# Substitutions in a minibinder for a DUF302 domain-containing protein

The target is a DUF302 domain-containing protein from Gammaproteobacteria.

Target sequence: MSRRYGSLVSWVALSCLAMSAAEAEIVTQTLEGGFEEVSESVRAAIVGKGINIAHVLESGDMLHRTGPAYGYEEDIYSQALTYQFCSAKLSHQLARFNPEHIVLCPFTIAVYRVVGDEEGSVRVSYSIPEGSEGSESISTAIGELLQSIIEDASW

Starting binder sequence: DDREFREIDRLLDEMLRLLRRIFRRGGMSREEFFRFFRMFLELRQALRDIRGRASPANRRRYRRLLRKAKIYIRMFRRLFRRAFRREAA

Modelled complex:
């Protein structure tokens, strides 16, 4: 019996549904392996979809170098990078639906370890871009692509 | 069951032959990458399909195939990383 029995679940569930209409959600999975191994597996999975990587942002290195200027002496990430890429197919669909969707590409996948994470585990995160009203099927397709990439990077 | 294990063995042999060609040539072509990656996806699915169905007699055989697969994937990642670094440099 979980704490959900005899709780405010029914009333809180209605409130949670209203809050679930809120914007962007970050999806995170933990993959087994070292940072270099997992980052290369994610890169291979992106390329395996026939997608060229547009840019690799050295996000951990950038945050480490810039932290002191903002008064931050401790790193959040021990290692981090971000892959930036487009799907030509989905980019065309986005633009044809609404030209403002140009801002929704490139898509990103972050591969990172937080200071204190157990050895042999690496976090992989992405968010699903949300377009204008009526484009939800395109956002679903983007989410399916991103999830499929992470699945192909894992065992 | 035995047919499935033999097919996995054959796929692993083909994957190793491709890795050896890539290694000897000193680079990985786009076609070699896609060929190996498709074989990896096929192998992963085949191993997943038999994982829960392996009899006690076949559990050791399954673990041996899985270890071999992980070794070949590690080799592939090293060759892919080298090709990517040369291209990025």
């Amino acid at each position: 019996m979980s704490r959900r029995y005899g709780s405010l679940v029914s009333w809180v569930a209605l409130s949670c549904l209203a809050m679930s209409a809120a914007e962007a959600e970050i999806v995170t999975q933990t993959l087994e392996g070292g940072f270099e191994e997992v980052s290369e597996s994610v890169r291979a999975a992106i390329v395996g979809k026939g997608i060229n990587i547009a840019h690799v942002l050295e996000s951990g290195d950038m945050l480490h170098r810039t932290g002191p200027a903002y008064g931050y002496e401790e790193d959040i990430y021990s290692q981090a990078l971000t892959y930036q890429f487009c799907s030509a197919k989905l980019s065309h669909q986005l633009a044809r639906f609404n030209p403002e969707h140009i801002v929704l590409c490139p898509f990103t996948i972050a591969v990172y370890r937080v200071v204190g994470d157990e050895e042999g585990s690496v976090r992989v995160s992405y968010s699903i871009p949300e377009g204008s009203e009526g484009s939800e099927s395109i956002s679903t397709a983007i989410g399916e692509l991103l999830q499929s990439i992470i699945e192909d990077a894992s065992w | 069951d035995d047919r499935e294990f033999r097919e996995i063995d054959r796929l692993l042999d083909e994957m190793l032959r491709l890795l050896r060609r890539i290694f000897r040539r000193g680079g990985m072509s786009r076609e070699e990458f896609f060929r190996f990656f498709r074989m990896f996806l096929e192998l992963r699915q085949a191993l997943r399909d038999i994982r829960g169905r392996a009899s006690p007699a076949n559990r050791r055989r399954y673990r041996r195939l899985l270890r071999k697969a992980k070794i070949y994937i590690r080799m592939f990642r090293r060759l892919f990383r080298r090709a990517f670094r040369r291209e990025a440099a």

Every structure and every effect on binding described here is computed by a model, and none is measured.

1. What does Lys70→Ile + Arg77→Gln do to the starting binder? Predicted affinity decreases sharply, so the starting design remains the current lead. In that design, Lys70 lies against target Trp155, while Arg77 makes a salt bridge with target Glu37 and a hydrogen bond with target Ser41. The variant removes both positive charges from the binder's third helix, and the model cannot place it reliably. Either substitution could be responsible.

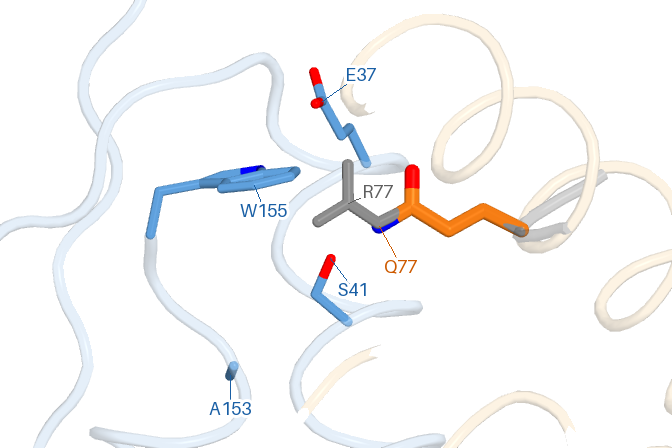
Arg77→Gln overlaid on the starting pose, with the old side chain gray, the new one orange and target residues, including Glu37 and Ser41, blue. Here and below, any dashes link polar atoms that lie close in one sampled model; the text follows the consensus of the predictions, so the two can differ.

2. How does the binder fare with Arg77→Met + Phe84→Glu? The pair is predicted to be tolerated, with no real gain, and is not kept. Met77 gives up arginine's polar contacts and rests on target Ala44, while Glu84 replaces aromatic packing against target Arg43 with a salt bridge. Gains may offset losses here, but the salt bridge from binder position 77 is evidently dispensable in this combination.

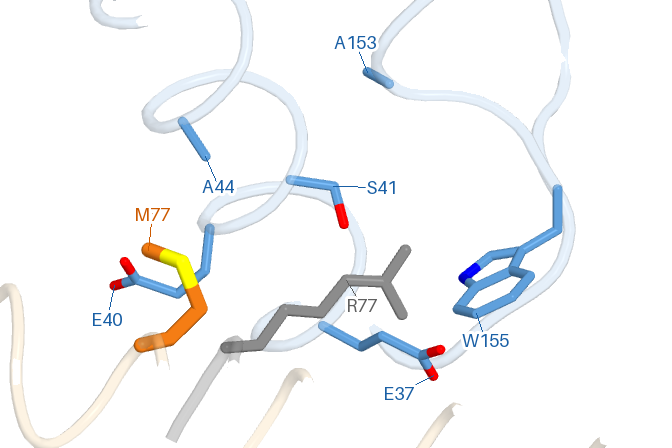
Binder Arg77→Met, with target Glu37, Glu40, Ser41 and Ala44.

3. What follows from Leu41→Glu + Phe84→Leu? Computed binding stays about level, and the current lead stands. Binder Leu41 touches target Asp152; glutamate there forms a salt bridge with target Lys49 but also sits near the negative charge of Asp152, so attraction and repulsion may cancel. Binder Leu84 only grazes target Arg43, which the larger phenylalanine lies against.

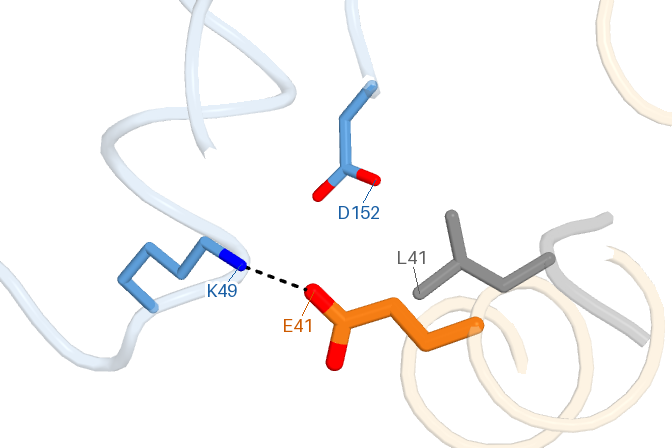
Binder Leu41→Glu beside target Lys49 and Asp152.

4. What is the effect of Phe37→Asn + Phe40→Val, both in the binder's second helix? By the model, this variant is far less likely to bind, and it is dropped. Binder Phe37 covers target Ala44, Ala45, Gly48 and Asp152, and binder Phe40 meets target Trp155. Alanine and glycine leave a shallow surface that suits a broad ring. No dependable complex emerges for the variant, but losing both rings plausibly removes too much nonpolar contact.

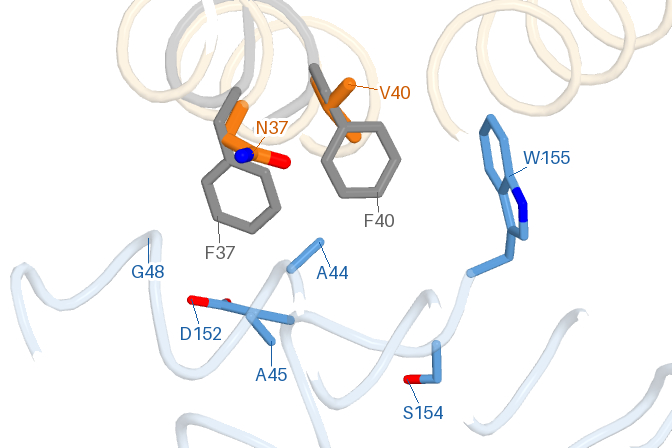
Binder Phe37→Asn + Phe40→Val overlaid on the starting pose, with target Ala44, Ala45, Gly48, Asp152 and Trp155.

5. Where does Arg44→Lys + Arg81→Ala leave the binder? Predicted affinity increases, and this variant becomes the current lead. Lys44 loses arginine's salt bridge with target Asp152 but hydrogen-bonds to that residue's backbone, while retaining bonds to the backbone of target Glu151 and Ser154. Its compact ammonium group may fit well among those carbonyl oxygens. Ala81 surrenders a salt bridge with target Glu36, which binder Arg86 takes up. The benefit cannot be assigned to either substitution alone.

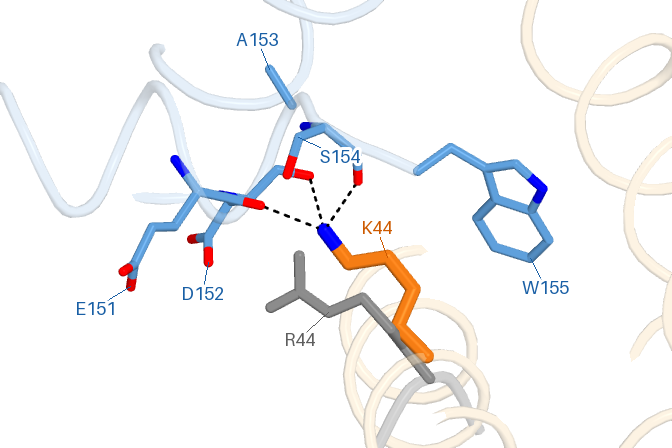
Binder Arg44→Lys, with the target stretch from Glu151 to Trp155.

6. What happens with Lys44→Glu alone? It is predicted to be severely damaging, so lysine stays. Binder Lys44 donates hydrogen bonds to the target backbone where the last helix ends, and lies along target Trp155. The variant has no trustworthy placement, but chemistry suggests a reason: a carboxylate cannot donate those bonds, and its charge is poorly suited to the exposed carbonyl oxygens at a helix's C-terminal end.

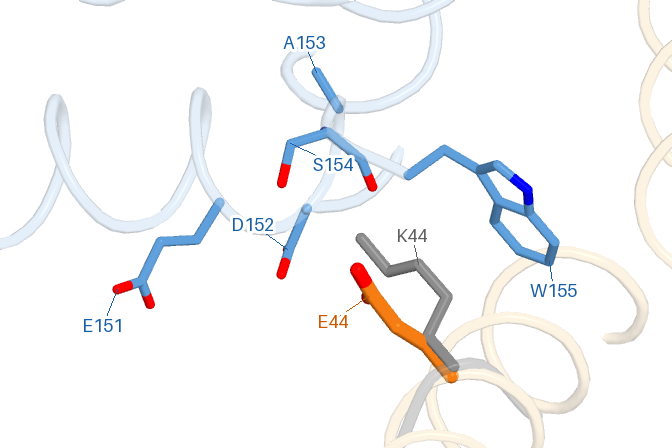
Binder Lys44→Glu overlaid on the current lead's pose, with target Glu151, Asp152, Ser154 and Trp155.

7. How does Arg77→Lys compare with the current lead? The two perform about equally in silico, and arginine is retained. Binder Lys77 preserves the salt bridge with target Glu37 and the hydrogen bond with target Ser41, losing only the packing against Glu37. Either long, positive side chain appears able to serve here.

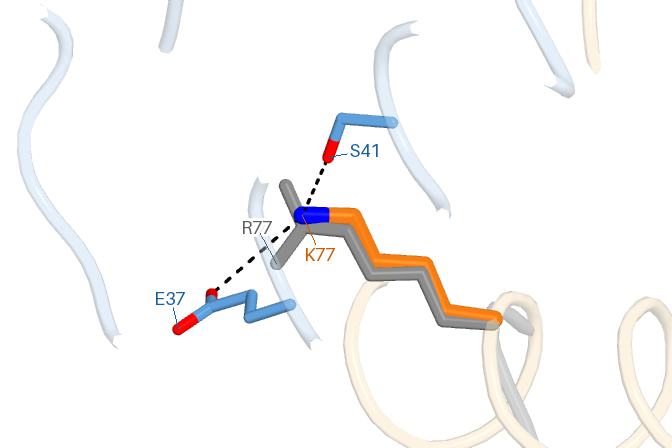
Binder Arg77→Lys next to target Glu37 and Ser41.

8. What comes of Phe34→Val + Leu43→Met? Computed binding goes down, and neither substitution is kept. Binder Phe34 lies over target Gly48 and Gly50, whereas the short valine makes no lasting contact. Binder Met43 engages target Trp155 more than leucine does, but binder Leu47 loses that ring, and binder Arg86 loses its salt bridge with target Glu36. Uncovering the glycines is a plausible cause, though it is not tested separately.

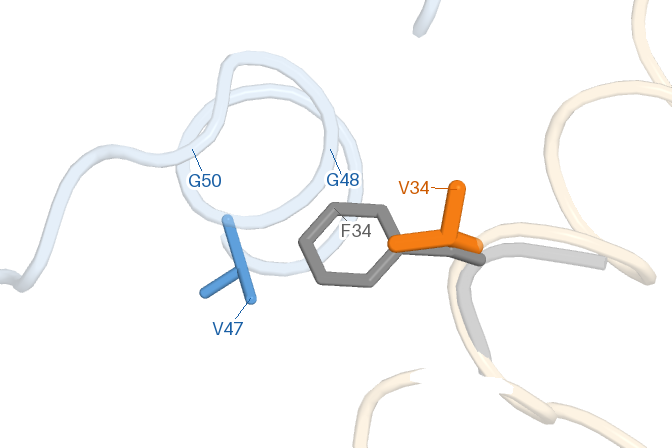
Binder Phe34→Val, with target Val47, Gly48 and Gly50.

9. How does the binder respond to Leu66→Gln + Lys70→Arg? Predicted affinity is essentially unchanged, as is the current lead. Both original side chains rest against target Trp155. Arg70 continues to do so, presumably because arginine, like lysine, has a hydrocarbon stem, while the more polar Gln66 only brushes the tryptophan. That loosening has no evident cost in this pair.

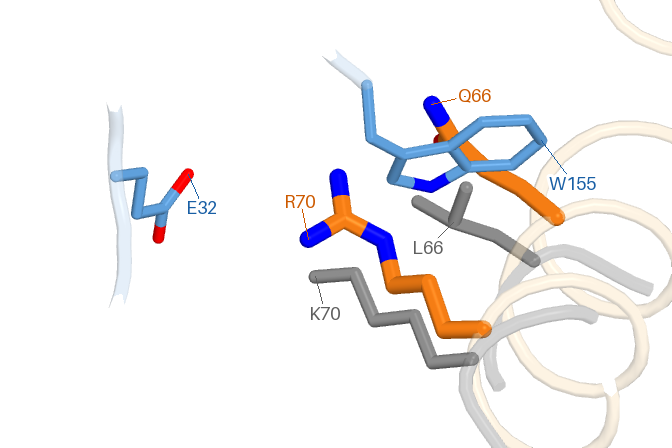
Binder Leu66→Gln + Lys70→Arg, with target Glu32 and Trp155.

10. What does Phe40→Tyr do? The substitution is predicted to be advantageous and joins the current lead. Binder Tyr40 keeps the ring contact with target Trp155 and adds a hydrogen bond to the backbone of target Asp152. Binder Leu43 also settles against the tryptophan. Since a hydroxyl is the only chemical difference, the new bond is a likely source of the gain.

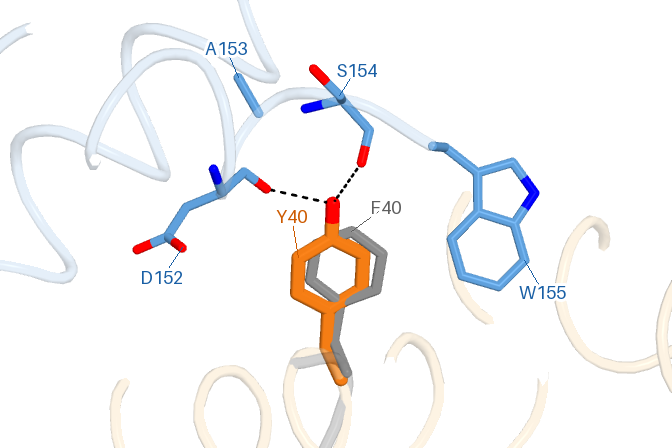
Binder Phe40→Tyr alongside target Asp152, Ala153, Ser154 and Trp155.

11. What results from Leu41→Met + Phe80→Leu? This variant underperforms badly in silico and is set aside. Binder Met41 touches target Asp152, as leucine does. Binder Phe80 spans target Arg43 and Ala44, but Leu80 reaches only the alanine, and binder Phe84 trades its backbone hydrogen bond to target Arg43 for packing. A poorer fit around that arginine may contribute, although these modest shifts do not fully explain so large a drop.

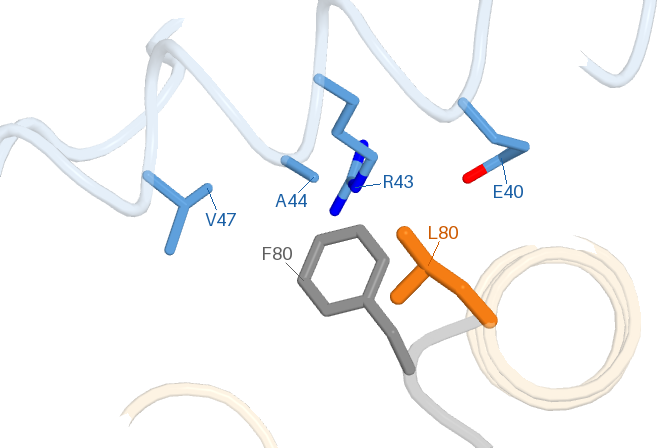
Binder Phe80→Leu, with target Glu40, Arg43, Ala44 and Val47.

12. How does Phe33→Trp + Arg77→Ser turn out? Computed binding goes down steeply, and the current lead holds. Binder Phe33 sits on target Ala44, Val47 and Gly48, and binder Arg77 bonds with target Glu37 and Ser41. Tryptophan may be too bulky for the first site, and serine too short for the second. The model finds no convincing arrangement for the variant, so both ideas remain conjecture.

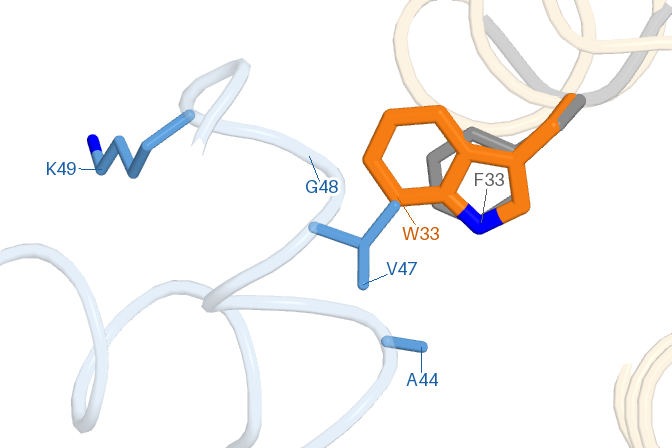
Binder Phe33→Trp overlaid on the current lead's pose, with target Ala44, Val47, Gly48 and Lys49.

13. What is the outcome of Leu47→Met + Ala69→Gly? The variant outperforms the current lead in silico and replaces it. Binder Leu47 and Ala69 both contact target Trp155, and their replacements hardly do. Binder Leu66 gains a backbone hydrogen bond with that tryptophan, and binder Arg77 gains contact with target Glu40. Meanwhile, binder Tyr40 loses its packing against the tryptophan, and binder Lys44 its bond to target Asp152. The target's terminal residue may have room to settle differently, but these mixed changes offer no clear explanation.

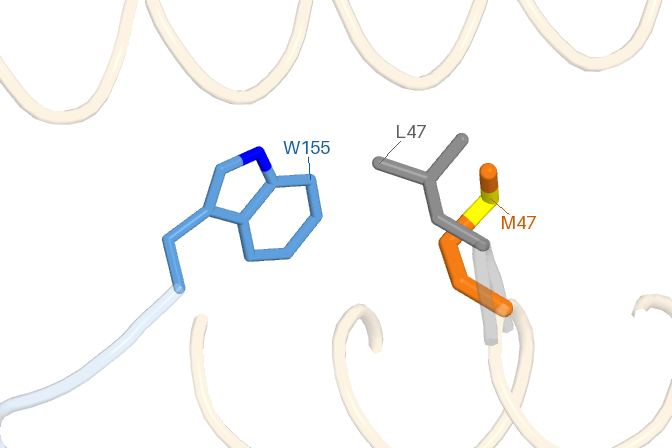
Binder Leu47→Met near target Trp155.

14. What happens when the binder carries Ile22→Val + Ile71→Glu? Predicted affinity decreases greatly, and the variant is discarded. Neither position has a stable contact with the target before or after. Yet binder Phe84 loses its backbone hydrogen bond with target Arg43, and binder Arg86 loses salt bridges with target Glu36 and Glu40. The effect is presumably indirect: shrinking one isoleucine and replacing another with a charge may disturb how the binder's helices fit together.

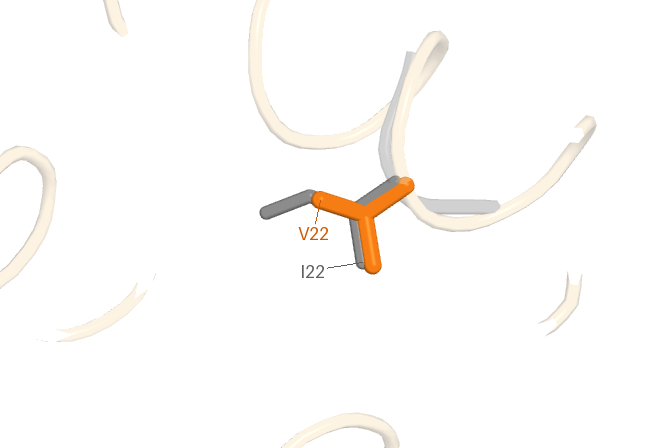
Binder Ile22→Val, with no target residue near enough to be drawn.

15. How does Phe37→His + Gly52→Pro affect the design? By the model, it is about as likely to bind as before, and the pair is not adopted. Binder His37 touches only target Gly48, where phenylalanine also covers target Ala44, Ala45 and Asp152. Binder position 52 lies in a loop and makes no persistent target contact with either residue. A smaller flat ring may be enough at binder position 37.

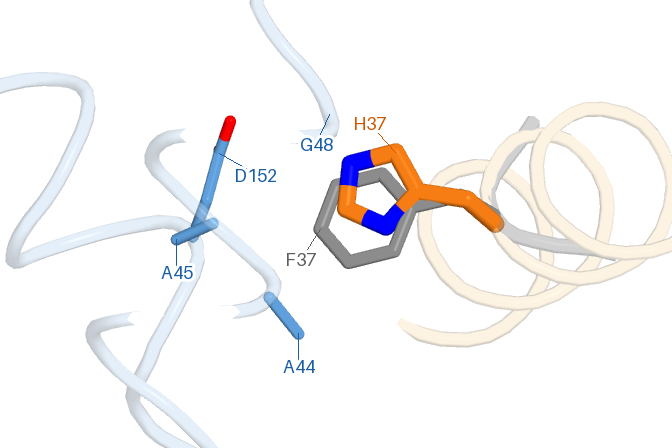
Binder Phe37→His, with target Ala44, Ala45, Gly48 and Asp152.

16. What does the model make of Arg48→Asn + Phe84→Tyr? The pair is predicted to be damaging and is left behind. Binder position 48 has no regular target contact in the current lead or the variant. Tyr84 leans on target Arg43 in place of a backbone hydrogen bond. Despite some new contacts, the bond from binder Leu66 to target Trp155 disappears, as does the salt bridge from binder Arg86 to target Glu36. These polar losses may outweigh the gains.

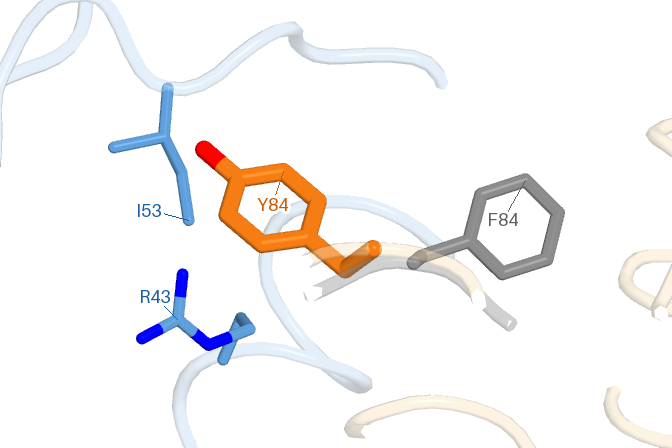
Binder Phe84→Tyr, with target Arg43 and Ile53.

17. What is the effect of Leu43→Ile? Computed binding holds roughly steady, so leucine stays. Both isomers lie against target Trp155, suggesting that the position of the branch matters little here. Binder Tyr40 regains contact with the tryptophan, while binder Ala81 loses touch with target Glu40.

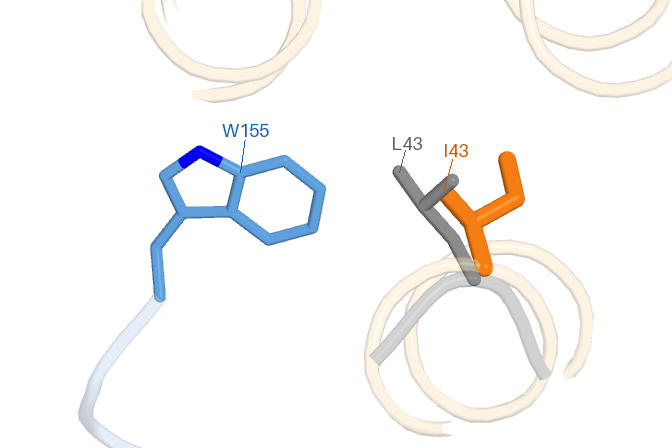
Binder Leu43→Ile beside target Trp155.

The best design overall is variant 13, which carries Phe40→Tyr + Arg44→Lys + Leu47→Met + Ala69→Gly + Arg81→Ala. Its predicted affinity is far above that of the starting binder, and its interface is modelled with confidence.

Final binder sequence: DDREFREIDRLLDEMLRLLRRIFRRGGMSREEFFRFFRMYLELKQAMRDIRGRASPANRRRYRRLLRKGKIYIRMFRRLFARAFRREAA

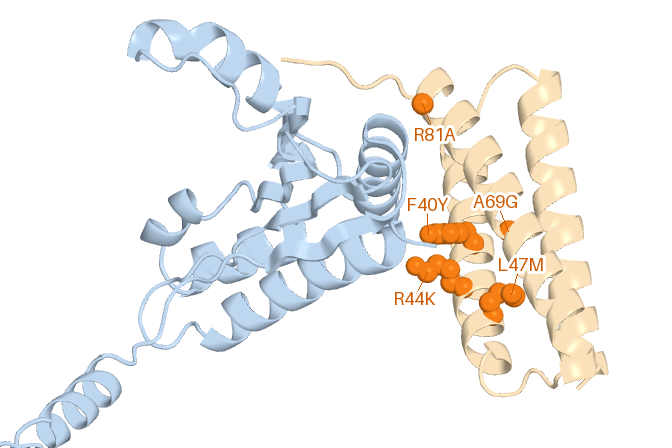
The final complex, with the target pale blue, the binder pale orange and the side chains that differ from the start as orange spheres.

Against this target, the predictions favor flat aromatic side chains at binder positions 33, 34, 37 and 80, covering the target surface from Arg43 to Gly50. Phenylalanine fills all four, and histidine appears tolerable at 37, though the evidence comes from paired substitutions. At the target's C-terminal end, they favor donors that can hydrogen-bond to the backbone, namely binder Tyr40 and Lys44, with hydrocarbon from binder Leu43, Leu66, Lys70 and Ile73 around target Trp155. Nearby, binder Met47 and Gly69 are favored as a pair.

Target Glu36, Glu37 and Glu40 are met by binder Arg74, Arg77 and Arg86, and lysine also serves at 77. The predictions argue most directly against a negative charge at binder position 44. They also caution against swapping the central rings for smaller, nonaromatic side chains, and against assuming that residues outside the interface, such as binder Ile22 and Ile71, are free to change.